# A minibinder for the S4 domain of tyrosine--tRNA ligase

The target is the S4 RNA-binding domain of tyrosine--tRNA ligase from Parabacteroides distasonis.

Target sequence: IKAVDLCTEKAAIFPSKGEMRKLVQSGGVSFNKEKLAEVDTVIDCSSLLDDKYLLVQRGKKNYYLLIA

Starting binder sequence: SHTLTHKFSKKDLKAFLRVNQRTLREQGSKMPKSVRRFVKRLIREAKKKVKNGETTITIKNMDDSQLLIMLEQIDLAENGGEGIEVTSLV

A model of the two together, with the target as the first chain:
Amino acid sequence: IKAVDLCTEKAAIFPSKGEMRKLVQSGGVSFNKEKLAEVDTVIDCSSLLDDKYLLVQRGKKNYYLLIA
Amino acid sequence: SHTLTHKFSKKDLKAFLRVNQRTLREQGSKMPKSVRRFVKRLIREAKKKVKNGETTITIKNMDDSQLLIMLEQIDLAENGGEGIEVTSLV
């Protein structure tokens, strides 16, 4: 799944793909504490911690634990 | 396994305690048991340090997810956040 679809369709972390693109471009989005370079990055099972967790940071104060 | 030692200010240690308590209270039903148990562990350790007037917390024997959760809760405490939100993708 693409990071943008995960965060807008499955998890509702961002209100729109455009809002996510803006923050990704300014370096404000991280997955598992690594900055996301682009919204089209493919997220698969290798990205999951312990095969079930994904940590998403939106800016400085909005942190999400996603459970697959 | 991982060990993390972190020195807080007194203000930030109290914030770390509150952030973990809020996370457990508000997100606990959405957490797997292993995550809930770990957050309870962080609360216990933070309470001990606050009671003793100490500001350094050491947590040993963490797996990768536990380390990242602790680091995120530290960041939230120090940045004025309220706690991690838990979301199921299923």

Every structure and every shift in binding described here is a computed prediction, unchecked by experiment.

## Helix 3 and the paired strand

Q: In the computational model, does S65I+T87I tighten or loosen the starting binder's complex with the target?

A: Neither, so the start remains the parent, the best design so far. On binder helix 3, I65 gives up serine's hydrogen bond to target D50 and trades target L49 for L65. On strand 3, I87 keeps its backbone hydrogen bonds but packs against target A11 and Y64 instead of L66. The pose also shifts, costing binder P32 and V35 their contacts, so gains and losses may cancel.

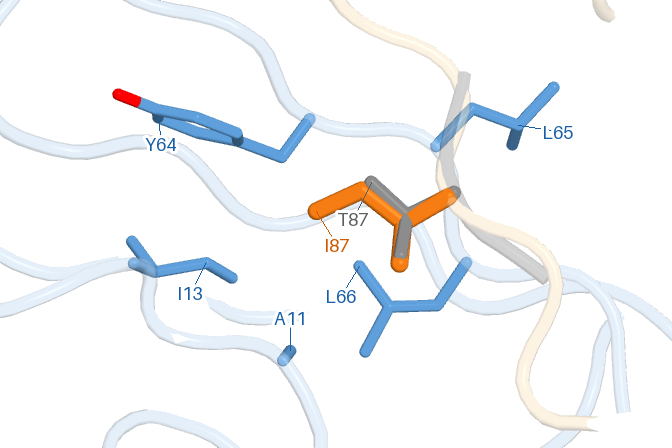
T87I near target A11, Y64 and L66, with the old side chain gray, the new one orange and target residues blue. Dashes in these pictures mark polar contacts in a single prediction; the text follows the consensus of the predictions, so the two can differ.

Q: Is the E72R+G83L variant predicted to be a stronger binder than the parent?

A: No, weaker. In the parent, E72 on helix 3 lies against target K33 and Y63, while loop residue G83 grazes target Y63. The variant cannot be placed reliably, so its contacts are unknown. Arginine might repel the lysine, or leucine might strain the loop.

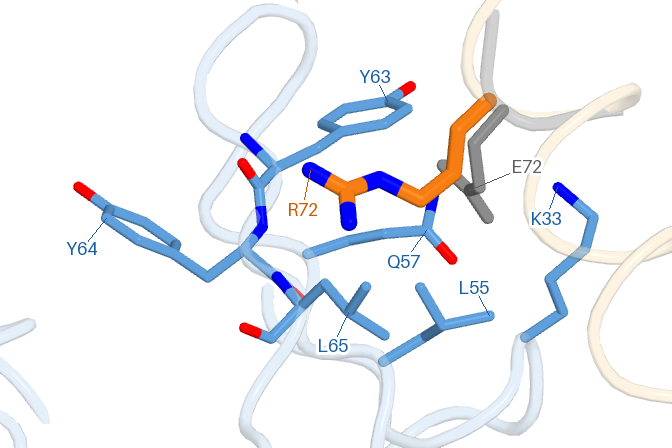
E72R, laid onto the parent's pose, near target K33, L55 and Y63.

Q: Would V86A be a gain or a loss for predicted binding?

A: A loss. V86 on binder strand 3 rests against target L65 and I67. Alanine probably covers too little of this hydrophobic patch, though the variant's pose is too uncertain to show it.

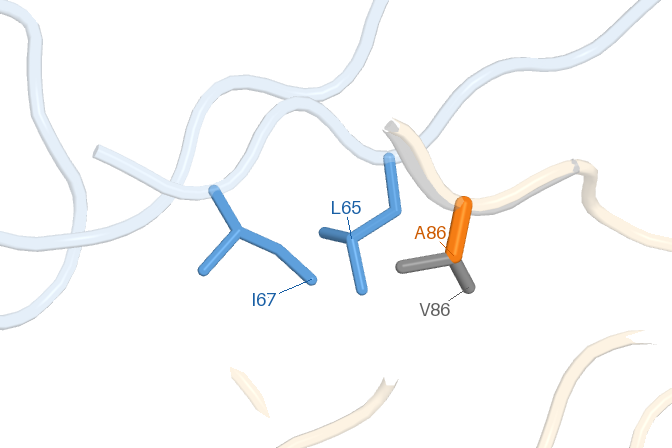
V86A beside target L65 and I67.

Q: Would D63S+E85D be a step backward for this binder?

A: Yes, predicted binding worsens. The parent's loop residue D63 sits near the like charge of target D50, while E85 pairs its backbone with target Y63 and L65 and leans on Y64. No dependable pose emerges for the variant. Aspartate generally suits strands poorly, which might outweigh any relief of repulsion, but neither substitution is tested alone.

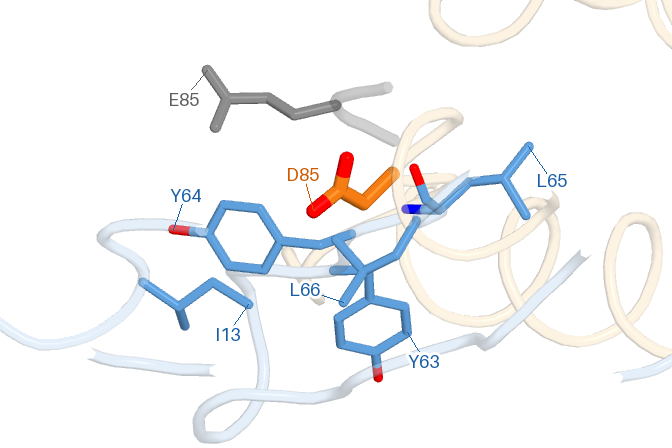
E85D, superimposed on the parent's pose, near target Y63, Y64 and L65.

Q: Does E85Q tighten or loosen the modelled complex?

A: Neither. Glutamine keeps the backbone hydrogen bonds to target Y63 and L65 and the packing against Y64, suggesting that this strand position does not need a negative charge.

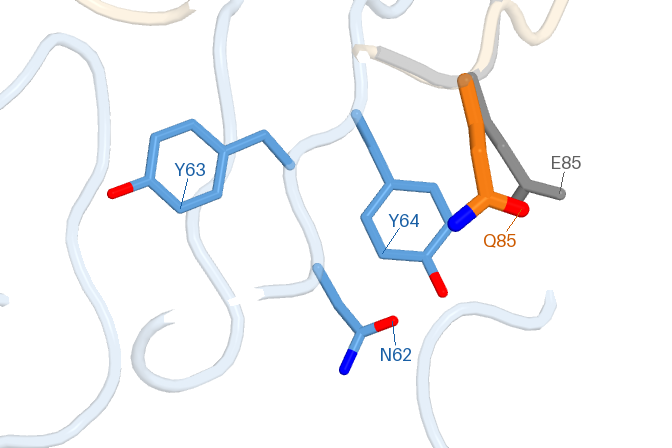
E85Q beside target N62, Y63 and Y64.

Q: Is S88H expected to bind more strongly than the parent?

A: Yes, and it becomes the new parent. Serine on strand 3 hardly reaches target I67, whereas histidine packs against it. The ring plausibly covers that hydrophobic side chain better, even though binder L89 loses its own packing there.

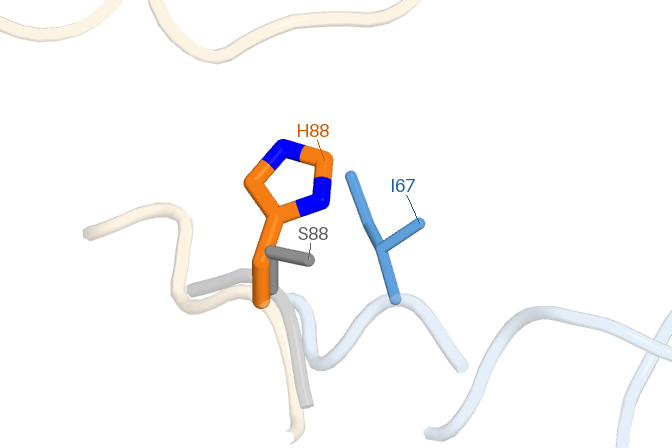
S88H beside target I67.

## Around target Y63 and Y64

Q: Would E72A be a gain or a loss for computed binding?

A: A large gain, and it is carried forward. Alanine on helix 3 touches target L55 and Y63, just as glutamate does in the parent. Binder D75 gains a hydrogen bond to target Y63, while binder L68 and I84 lose contact with target L55 and Y64, respectively. A likely explanation is that a small nonpolar group avoids the cost of burying a charge against this largely hydrophobic surface.

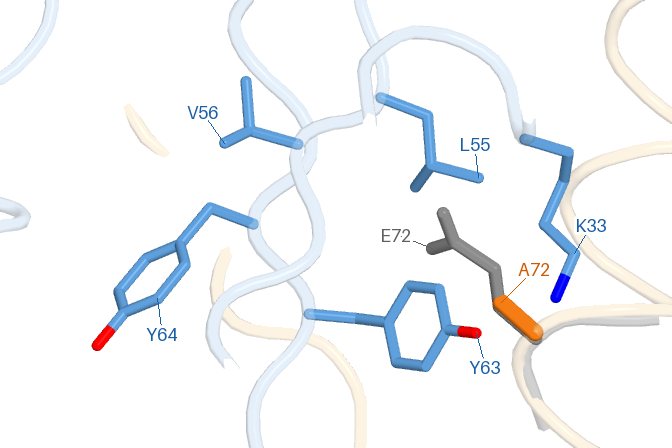
E72A near target K33, L55 and Y63.

Q: Would I69M+E85Q be a step backward in the model?

A: No, more like standing still, and the parent stays. Position 69 on helix 3 only brushes target L65 with either side chain, and Q85 preserves the strand contacts. Binder P32 loses contact with target Y53, and binder I84 with target Y63, at no evident net cost.

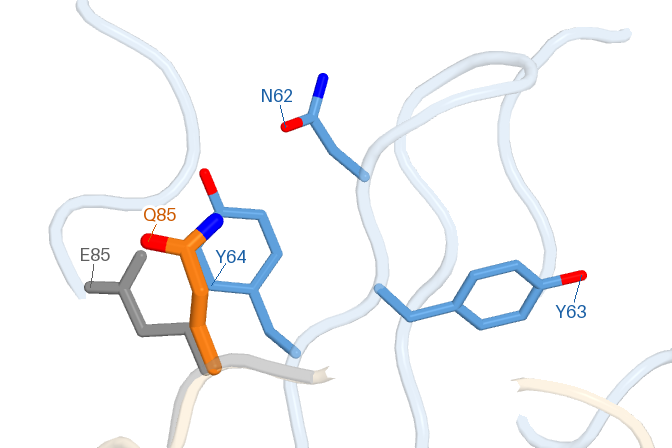
E85Q, from I69M+E85Q, near target N62, Y63 and Y64.

Q: Does I84F tighten or loosen the computed complex?

A: Neither. In the loop before strand 3, phenylalanine meets target Y63 and L65 as isoleucine does. The larger side chain finds no new partner.

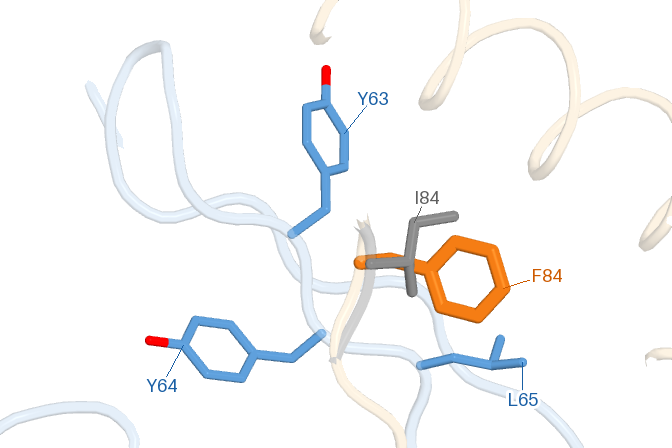
I84F beside target Y63, Y64 and L65.

Q: Is S65T+T87I a stronger predicted binder than the parent?

A: Yes, stronger, and both substitutions are kept. T65 loses contact with target L49 but retains the hydrogen bond to D50 and the packing against Y53. I87 holds its backbone pairing and its contact with target L66, and adds A11 and Y64. Broader hydrophobic contact may pay off here because the hydrogen bond survives, unlike in S65I+T87I. The parent has also changed since then, however, and neither substitution can be credited alone.

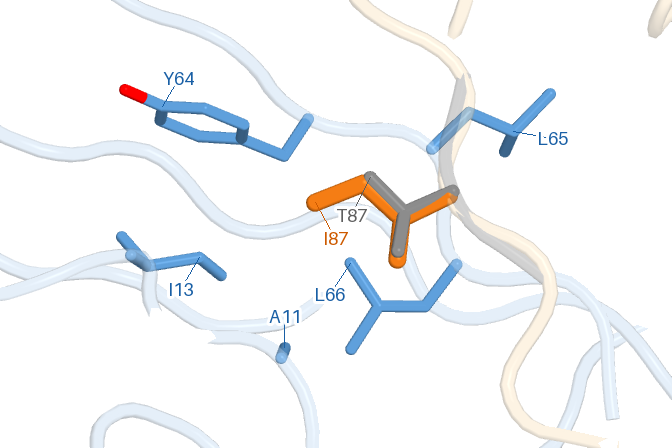
T87I, from S65T+T87I, near target A11, Y64 and L66.

## The target's L49 to L55 stretch and neighbouring strand

Q: Would D63T be a gain or a loss for modelled binding?

A: Neither one. Threonine removes a negative charge from the binder loop near target D50 and scarcely touches that residue, while binder V35 picks up target L65. Any repulsion from the aspartate appears to cost little.

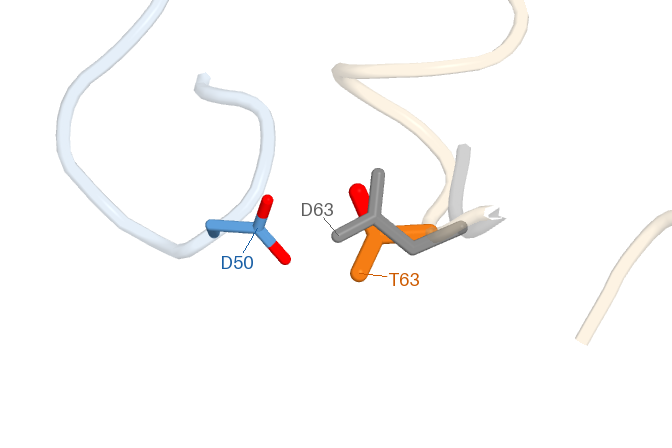
D63T near target D50.

Q: Would D64K set predicted binding back?

A: No, it stays about level. Aspartate on helix 3 only skims target L49, and lysine packs against it. Such contact from a flexible side chain may be worth too little to register.

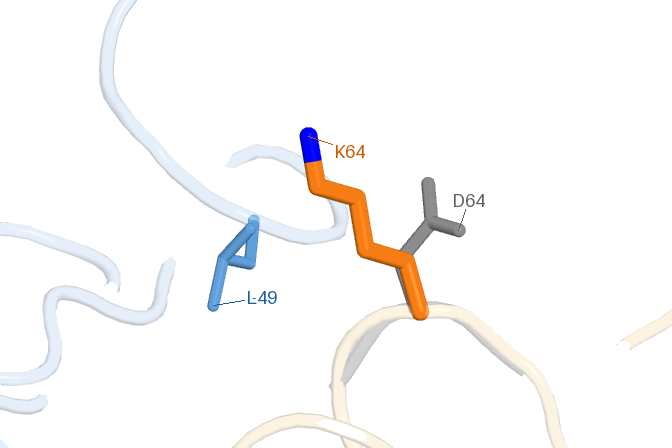
D64K beside target L49.

Q: In the model, does P32Y tighten or loosen the complex?

A: Neither. The binder's loop proline already rests on target Y53 and I67. Tyrosine keeps both and adds target K52, and binder L89 regains its packing with target I67. The contacts do not explain why this brings no benefit.

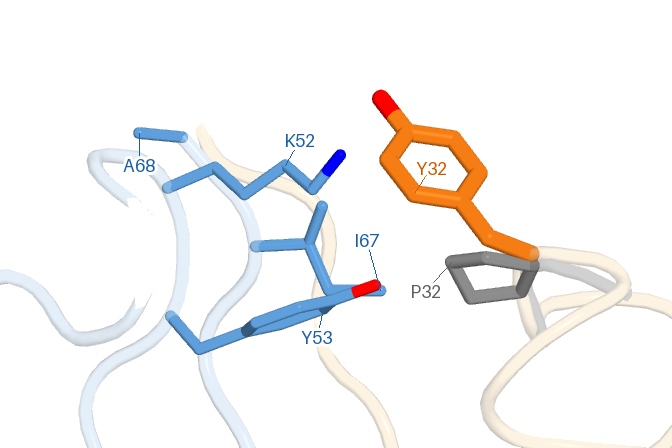
P32Y near target K52, Y53 and I67.

Q: Is E85K computed to bind more strongly than the parent?

A: No, about equally. Lysine keeps the backbone pairing with target Y63 and L65 and still lies against Y64. That even a charge reversal is tolerated suggests the backbone does much of the work here.

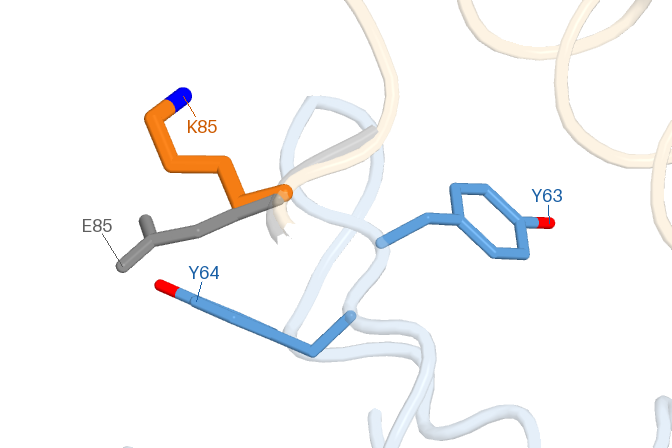
E85K beside target Y63 and Y64.

Q: Would L68T be a gain or a loss for predicted affinity?

A: A gain, and this variant becomes the parent. Leucine on helix 3 contacts target N32, K33 and L49. Threonine keeps N32 and L49 and exchanges K33 for L55, while binder L71 regains contact with target K33. A smaller, partly polar side chain may let the helix settle better on this mixed surface.

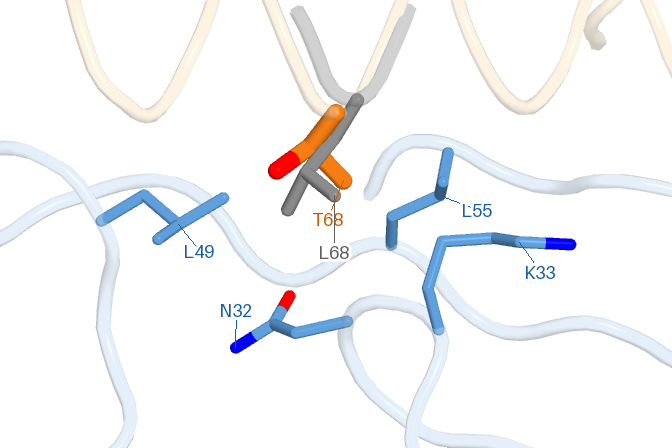
L68T among target N32, K33, L49 and L55.

Q: Would V35W be a step backward for this binder?

A: Yes, predicted binding worsens sharply. Valine on helix 2 touches target Y53, and tryptophan also reaches L65 and I67. Binder I69 gains target L65, but binder P32, T68 and L71 lose their contacts with target Y53, N32 and K33, respectively. The bulky ring seems to win its contacts by disturbing the surrounding fit.

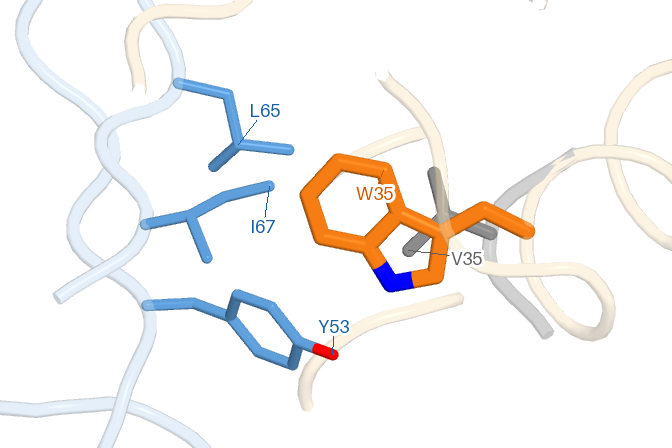
V35W near target Y53, L65 and I67.

Q: Does E85N tighten or loosen the predicted complex?

A: Neither, and the parent stands. Asparagine maintains the backbone bonds to target Y63 and L65 and the contact with Y64. Since it is about the size of aspartate, a shorter side chain alone is unlikely to explain the D63S+E85D result.

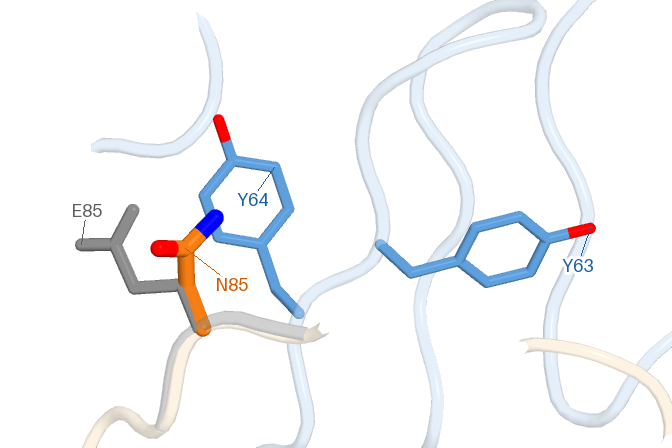
E85N beside target Y63 and Y64.

## The whole interface

The best design carries S65T+L68T+E72A+T87I+S88H and is predicted to bind far better than the start, with a confidently modelled interface.

Final sequence: SHTLTHKFSKKDLKAFLRVNQRTLREQGSKMPKSVRRFVKRLIREAKKKVKNGETTITIKNMDDTQLTIMLAQIDLAENGGEGIEVIHLV

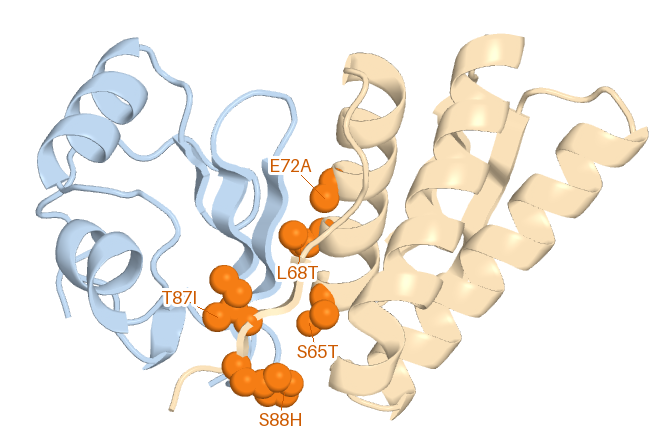
The final complex, with the target pale blue, the binder pale orange and side chains that differ from the start as orange spheres.

The predictions favor a binder strand that pairs with target Y63, L65 and I67 through the backbone of positions 85, 87 and 89, with side chains large enough to cover the nearby hydrophobic surface. Binder V86 and H88 lie on target I67, binder I87 spans target A11, Y64 and L66, and binder L89 reaches target L6, K10 and L66. Position 85 accepts glutamate, glutamine, lysine or asparagine.

On helix 3, they favor compact residues: alanine at 72 against target L55 and Y63, threonine at 68, and probably a hydroxyl at 65 for target D50. Binder D75, never varied, forms a salt bridge with target K33 and hydrogen bonds with target Q57 and Y63.

The predictions argue against tryptophan at binder position 35, alanine at 86, and the pairs E72R+G83L and D63S+E85D. Aromatic rings at 32 or 84 and the charge changes D63T and D64K bring no clear benefit. Overall, they favor a well-covered strand beside a closely seated helix, without bulk that displaces neighbouring contacts.